# Side-chain swaps in a minibinder against a Clostridium DUF3888 protein

The target was a DUF3888 domain-containing protein from Clostridium, possibly a single domain of it. The binder was an 86-residue minibinder.

Target sequence: MMLLRPTIQQGVDDYYKRYFTETPGVGSGPVEILDIRKDSNGGYDITVNVLPYYGPHNSVGKDQMLLYVTENSTEIKSFQHLESYEIYGSYQDYIIQWPPS

Starting binder sequence: SSLREAFREILLMIVPEEALEESPDGFELKSTNLSSKTRDAAQIGIKAYQEGGNDPEKVVKDLEKQAPENPFAGLFLLLLRRALSQ

In silico complex, binder last:
């Protein structure tokens, strides 16, 4: 019903698919709002940080997105990988190659 | 109710599930580990829900009054309209 998290997950999947055999999830994890700006068309430019993860709480990265949100749509205008974190246990088997840091 | 469900969905996009507590009267934030912007955004929604008393028109009008001066209220209103239209 709410469209922000599916779009955020798509951005994460598109970035991580070349690095991991299973892309990490955003699930119900935190989405940190850094900035909100309304444009002249009534849409919102929203800058967010997300912490994609495996399992209960093995965050694998910190990623920043610029989202454009209207009453009918959500789109990703930019994606920036900020940090990579250590992956533990059997999740290490997902690694194809590490993202550039 | 459909209003409560919409608010829950929007709030859970902003805060983790473990940070949000639901009661008969509304929502509360359990954790202090949220950034100030994240906490402020969630509190706008929580207060609008508490003051609206299960009346979607009252909640929408309250957020409409706030939106010109507060982008968090404007964003919350936009997301609420999307949720209620479904």
């Amino acid at each position: 019903m709410m469209l922000l998290r599916p779009t955020i997950q798509q951005g994460v999947d598109d970035y991580y698919k070349r690095y991991f055999t299973e892309t990490p999830g955003v699930g119900s994890g935190p989405v940190e709002i850094l900035d909100i700006r309304k444009d002249s068309n009534g849409g919102y430019d929203i800058t967010v940080n997300v912490l994609p993860y495996y399992g209960p709480h093995n965050s694998v990265g910190k990623d920043q997105m610029l989202l454009y949100v209207t009453e009918n749509s959500t789109e990703i205008k930019s994606f920036q990988h900020l940090e990579s974190y250590e992956i533990y246990g059997s999740y290490q088997d997902y690694i194809i190659q590490w993202p550039p840091s | 109710s459909s209003l409560r469900e919409a608010f829950r969905e929007i709030l859970l996009m902003i805060v983790p599930e473990e940070a949000l507590e639901e009661s008969p009267d509304g929502f509360e934030l359990k954790s202090t580990n949220l950034s100030s912007k994240t906490r402020d955004a969630a509190q706008i929604g929580i207060k609008a829900y508490q003051e609206g008393g299960n009346d979607p028109e009252k909640v929408v009008k309250d957020l409409e009054k706030q939106a010109p001066e507060n982008p968090f209220a404007g964003l919350f209103l936009l997301l609420l309209r999307r949720a209620l239209s479904q």

The target site combined the N-terminal segment (Met1 to Arg5), a loop around Pro30 and Val31, strands bearing Ile36, Tyr44, Ile46 and Val69, and a polar stretch from Thr70 to Thr74. The starting binder met it mainly through helices 1 and 4. All structures and binding outcomes described here were computed, and none was measured.

## 1. Variant S1R

With S1R, predicted affinity stayed about level with the starting design. Neither serine nor arginine at the binder's N-terminus made a lasting target contact, and the swap was not kept.

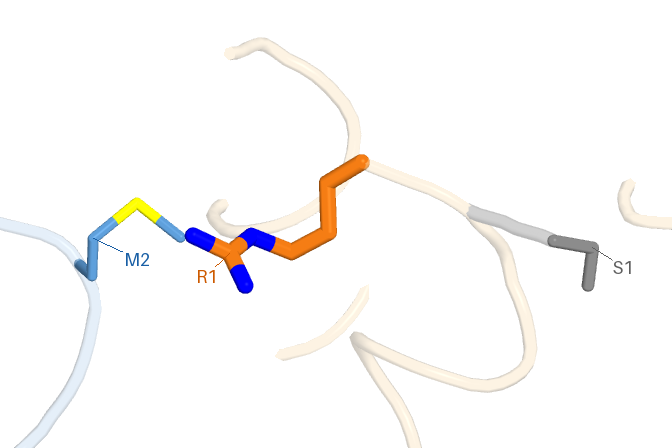
S1R near target Met2, with the old side chain gray, the new one orange and target residues blue. The close-ups each come from a single predicted structure, whose polar contacts are dashed; the discussion ignores those that don't recur across predictions.

## 2. Variant F72L+L78V

For F72L+L78V, the computed verdict was an improved binder. Both helix 4 positions kept their target partners: Ile36 for residue 72, and Tyr44, Thr70 and Glu71 for residue 78. Binder Leu79 also gained contact with target Leu3. Smaller hydrophobic side chains may have let the helix settle more snugly, although neither swap was tested alone. This became the best design so far.

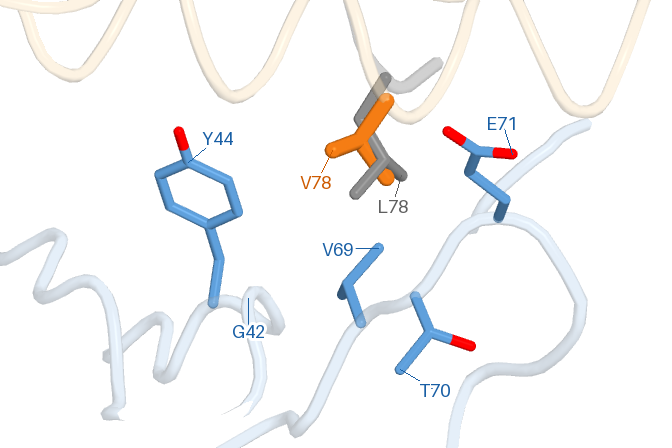
L78V with target Tyr44, Val69, Thr70 and Glu71.

## 3. Variant E9M

E9M was expected to weaken binding. In helix 1, binder Glu9 had lain against target Met1, Met2 and Leu3, whereas methionine reached only Met1. Contact with target Leu3 also passed from binder Leu79 to Arg82. Added hydrophobicity apparently did not improve the fit along the target's N-terminus, and Glu9 was retained.

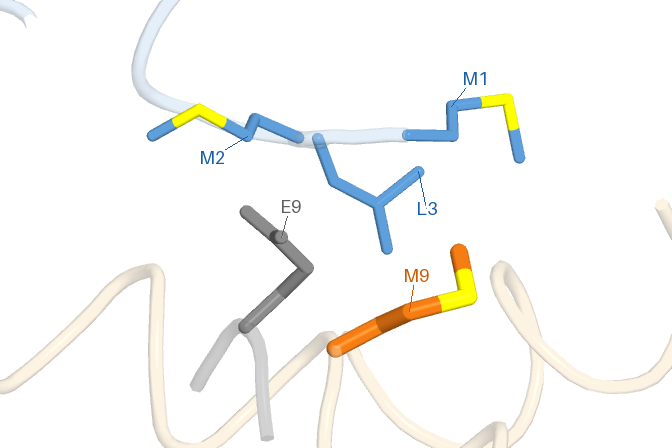
E9M beside target Met1, Met2 and Leu3.

## 4. Variant I10R+L75N+L79W+R82W

The modelled effect of I10R+L75N+L79W+R82W was to reduce binding sharply, leaving no reliable pose. Binder Ile10, Leu75 and Leu79 had made nonpolar contacts with target Leu3, Leu4, Ile46 and Val69, while Arg82 had hydrogen-bonded to target Leu3, Thr70, Ser73 and Thr74. Polar groups on a hydrophobic surface, bulky rings and lost hydrogen bonds were all plausible causes. The variant was discarded.

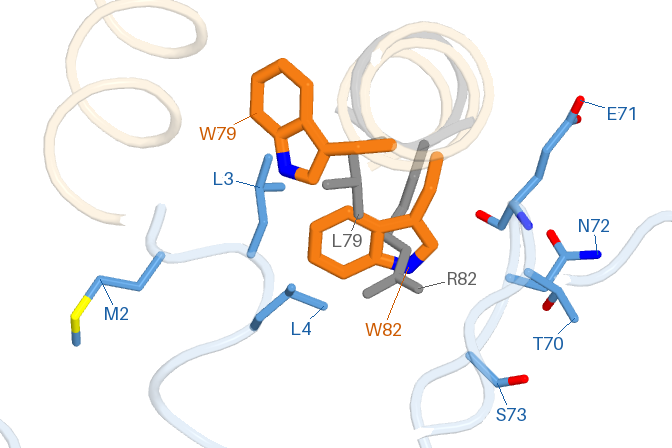
R82W and L79W near target Leu3, Leu4 and Thr70 to Ser73.

## 5. Variant S36P

S36P made little difference to predicted binding. Binder residue 36 had no persistent target contact as either serine or proline. Its place at the start of helix 2, where proline is often tolerated, may explain the indifference. Serine was retained.

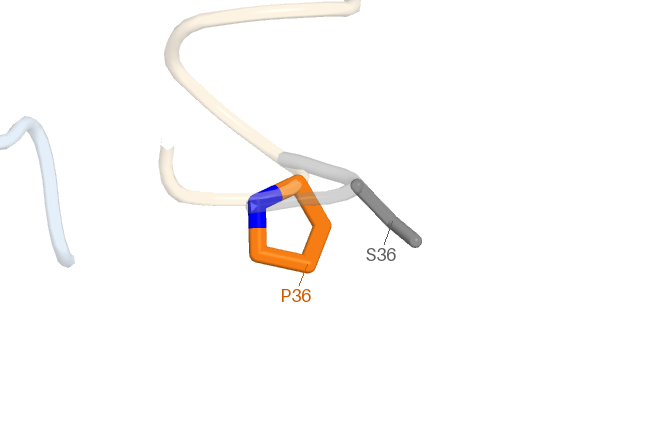
S36P, with no target residue close enough to be drawn.

## 6. Variant P71N

With P71N, predicted affinity rose above the best design so far. In helix 4, binder Pro71 had simply rested against target Ile36. Asparagine kept that contact, added a hydrogen bond to the Ile36 backbone and reached target Tyr44. Binder Lys37 also formed a hydrogen bond to the target Leu34 backbone. Unlike proline, asparagine can donate hydrogen bonds, which probably suited this exposed stretch of strand. The swap was carried forward.

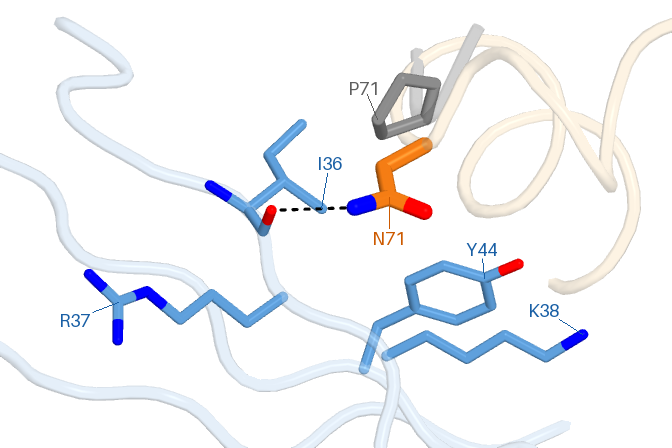
P71N with target Ile36, Arg37, Lys38 and Tyr44.

## 7. Variant E18D+N71L+G74R+R81E

E18D+N71L+G74R+R81E was computed to be a severely impaired binder, and no dependable pose emerged. The swaps removed the binder's hydrogen-bonding Asn71 side chain and reversed the charge of Arg81, which had formed a salt bridge with target Glu71. They also put a long side chain where binder Gly74 had grazed target Tyr44. Binder Glu18 had only brushed target Ser28. No single swap could be blamed, and none was kept.

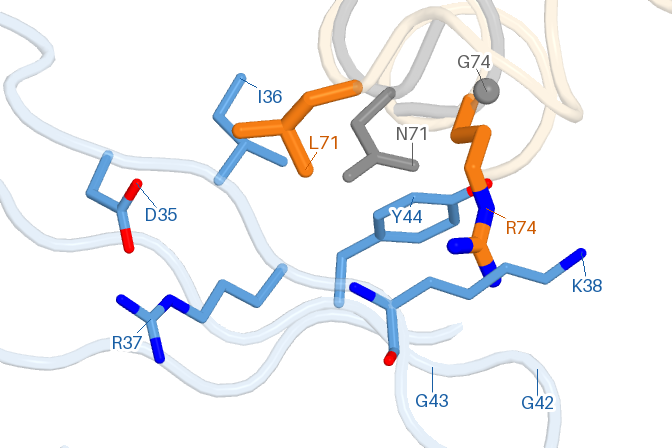
N71L and G74R near target Ile36, Lys38 and Tyr44.

## 8. Variant R81A

R81A was expected to weaken binding. Alanine still touched target Glu71 but could not form the salt bridge. Binder Arg82 also lost hydrogen bonds to the backbone of target Thr70 and Glu71, and binder Leu75 lost contact with target Tyr44. The charge pair therefore seemed to steady neighbouring contacts along helix 4, and Arg81 was retained.

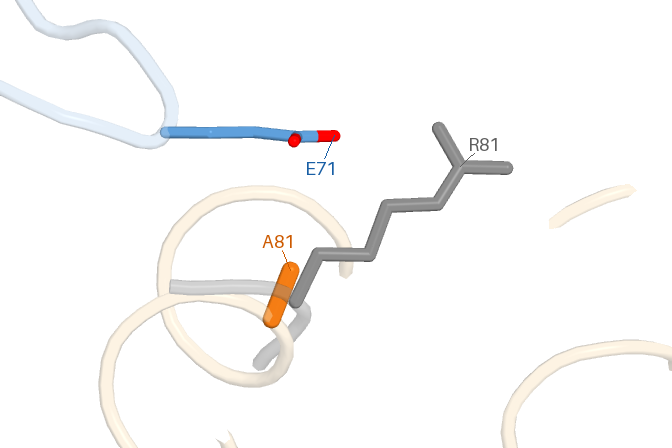
R81A opposite target Glu71.

## 9. Variant E9I+T38V+L75P+L79Y

What E9I+T38V+L75P+L79Y did to modelled binding was to lower it greatly, with no trustworthy pose remaining. Binder Leu75 had sat among target Ile36, Tyr44, Ile46 and Val69, and proline there could both vacate this patch and distort helix 4. Binder Glu9 and Leu79 had contacted the target's N-terminus, while Thr38 was peripheral. The proline was a likely but unproven culprit, and the variant was dropped.

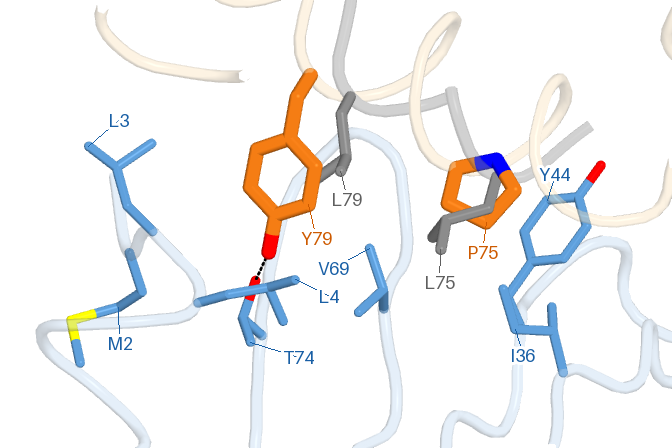
L75P and L79Y near target Leu3, Leu4, Ile36, Tyr44 and Val69.

## 10. Variant I14Y+A83Y

I14Y+A83Y left predicted binding about the same. Binder Ile14 and Ala83 had only skimmed target Val31 and Met1, respectively. The tyrosines made fuller contact, with target Ile33 and Met1, but binder Lys37 lost its hydrogen bond to target Leu34. Extra contact at the rim brought no evident net benefit, and neither swap was kept.

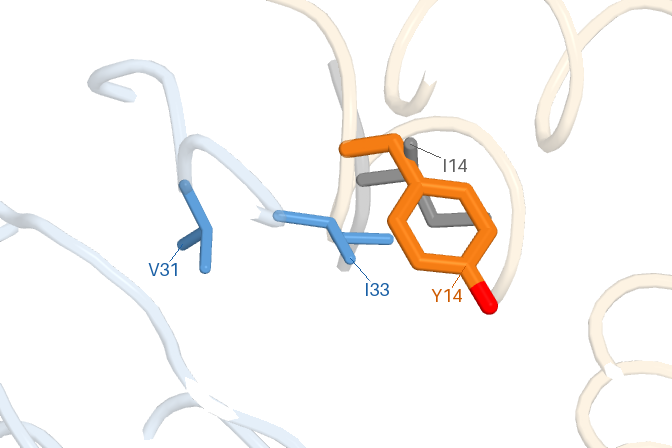
I14Y beside target Val31 and Ile33.

## 11. Variant L75E

With L75E, predicted affinity sank far below the best design so far, and the binder could not be placed reliably. Glutamate replaced the leucine covering target Ile36, Tyr44, Ile46 and Val69. Burying a carboxylate on this largely nonpolar patch would cost its hydration with little in return. This single swap pointed to binder Leu75 as a hydrophobic anchor, and leucine stayed.

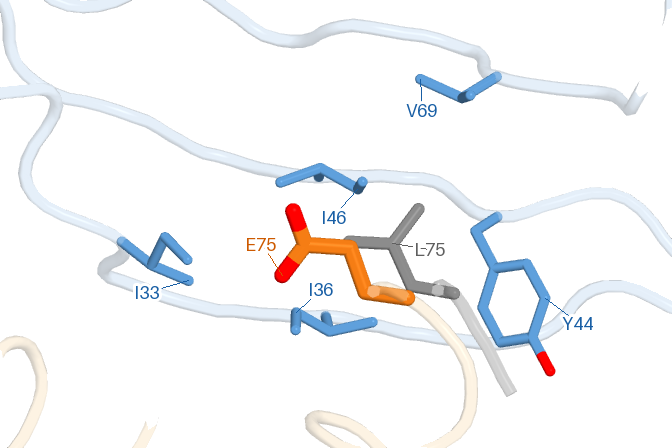
L75E among target Ile33, Ile36, Tyr44, Ile46 and Val69.

## 12. Variant Y49I

For Y49I, the computed verdict was a roughly equivalent binder. Neither side chain at this helix 2 position engaged the target consistently. Binder Leu75 lost contact with target Tyr44 at no apparent cost. The swap was not adopted.

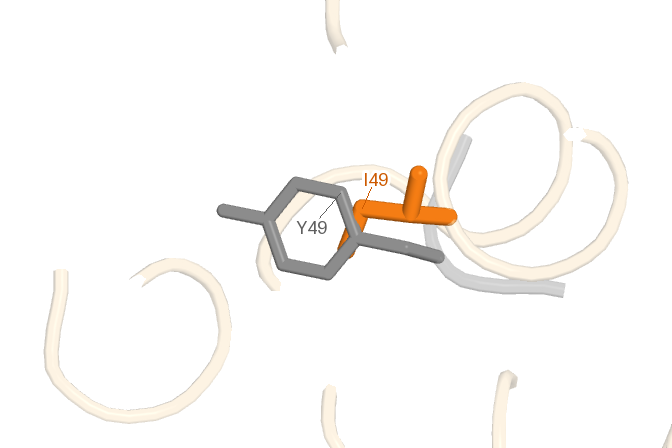
Y49I, with no target residue near enough to be shown.

## 13. Variant E9F+E18D+N71L+L79Q

E9F+E18D+N71L+L79Q was expected to weaken binding greatly. Binder Leu71 spread across target Ile36, Arg37, Lys38 and Tyr44 but lacked asparagine's hydrogen bond. Binder Gln79 gave up leucine's contact with target Leu3 and only grazed Leu4 and Val69. At binder position 9, phenylalanine added target Leu3, while position 18 lost its faint touch on target Ser28. The new nonpolar contacts apparently could not offset the losses, and the variant was rejected.

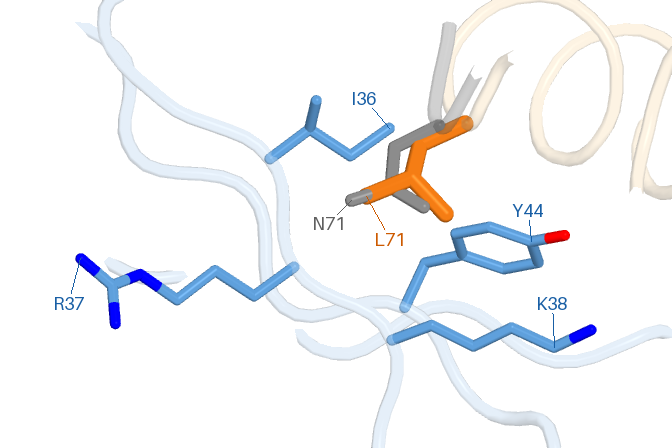
N71L with target Ile36, Arg37, Lys38 and Tyr44.

## 14. Variant L72V+R81E

The modelled effect of L72V+R81E was to reduce binding. Binder Val72 still contacted target Ile36, but Glu81 replaced the salt bridge with a like charge close to target Glu71. Binder Arg82 lost its hydrogen bond to that residue's backbone, although binder Ile14 gained target Ile33. Together with R81A, this suggested a preference for positive charge at position 81, though L72V may have contributed. Neither swap was kept.

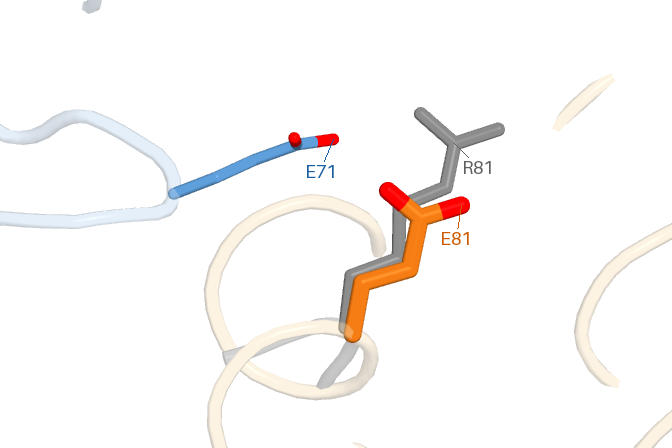
R81E opposite target Glu71.

## 15. Variant I14V+E18R+L79F+R82A

I14V+E18R+L79F+R82A made predicted binding much weaker. Binder Arg82 had hydrogen-bonded to target Thr74 and the backbone of Thr70, Glu71 and Ser73, whereas alanine merely touched target Met1. Binder Phe79 shifted from target Leu3 to Leu4 and Val69, and binder Leu75 lost target Ile36. On the binder's periphery, Val14 reached target Ile33 and Arg18 found no stable partner. Losing the arginine network probably mattered, although it was not tested alone. The variant was discarded.

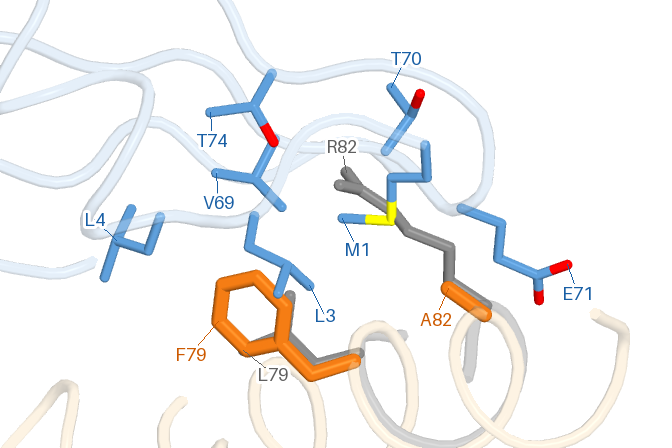
R82A and L79F near target Met1, Leu4, Val69, Thr70 and Thr74.

## 16. Variant S1R+F7M+M13L+T32K

With S1R+F7M+M13L+T32K, predicted affinity rose above the best design so far. Binder Leu13 kept methionine's contacts with target Leu3 and Leu4 and added a backbone-to-backbone hydrogen bond with target Val31. Binder Arg1 brushed target Met1, while positions 7 and 32 had no lasting target contact before or after. The binder's Lys37 hydrogen bond and Leu75 contact with target Tyr44 were lost. M13L offered the most visible explanation but was not isolated, and all four swaps were kept.

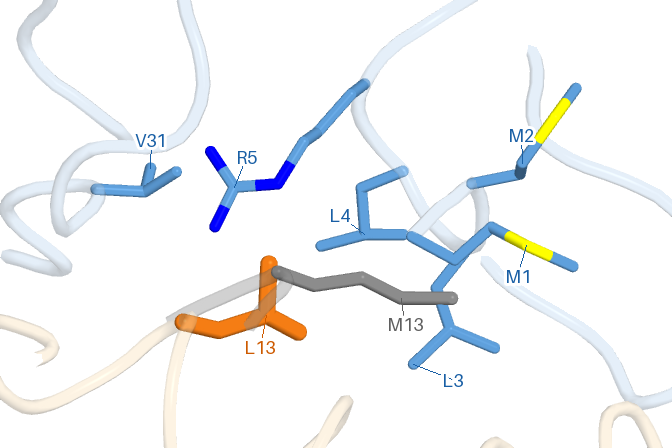
M13L with target Leu3, Leu4, Arg5 and Val31.

## The final design and what the target favors

Variant 16 was the best overall, carrying S1R+F7M+M13L+T32K+P71N+F72L+L78V. It was predicted to bind far better than the starting design, with a confidently modelled interface.

Final binder sequence: RSLREAMREILLLIVPEEALEESPDGFELKSKNLSSKTRDAAQIGIKAYQEGGNDPEKVVKDLEKQAPENNLAGLFLVLLRRALSQ

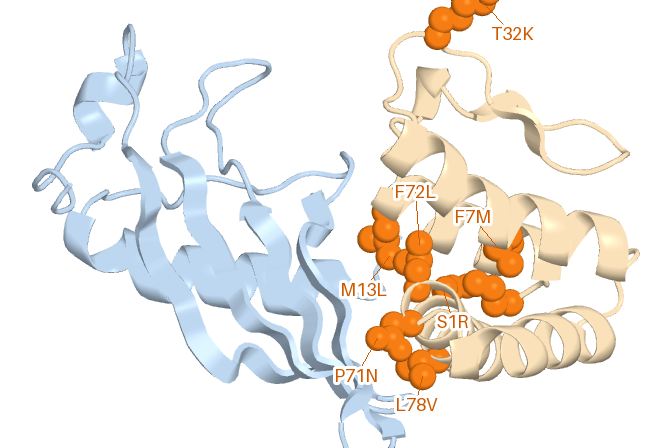
The final complex, with the target pale blue, the binder pale orange and side chains differing from the start as orange spheres.

The predictions favored a binder whose helix 4 laid moderately sized aliphatic residues on the target's nonpolar surface. Leu75 covered target Ile36, Ile46 and Val69, supported by binder Leu72, Val78 and Leu79. Polar residues flanked this core: binder Asn71 hydrogen-bonded to the target Ile36 backbone, Arg81 paired with target Glu71, and Arg82 bonded along target Thr70 to Thr74. In helix 1, binder Glu9, Leu12 and Leu13 held the target's N-terminal segment.

Single swaps argued against negative charge at binder position 75, loss of the Arg81 side chain and methionine at position 9. Combined swaps suggested also avoiding other polar residues or proline at 75, aromatic or polar residues at 79, leucine at 71, acid at 81 and replacement of Arg82. Isolated changes away from the interface made little predicted difference.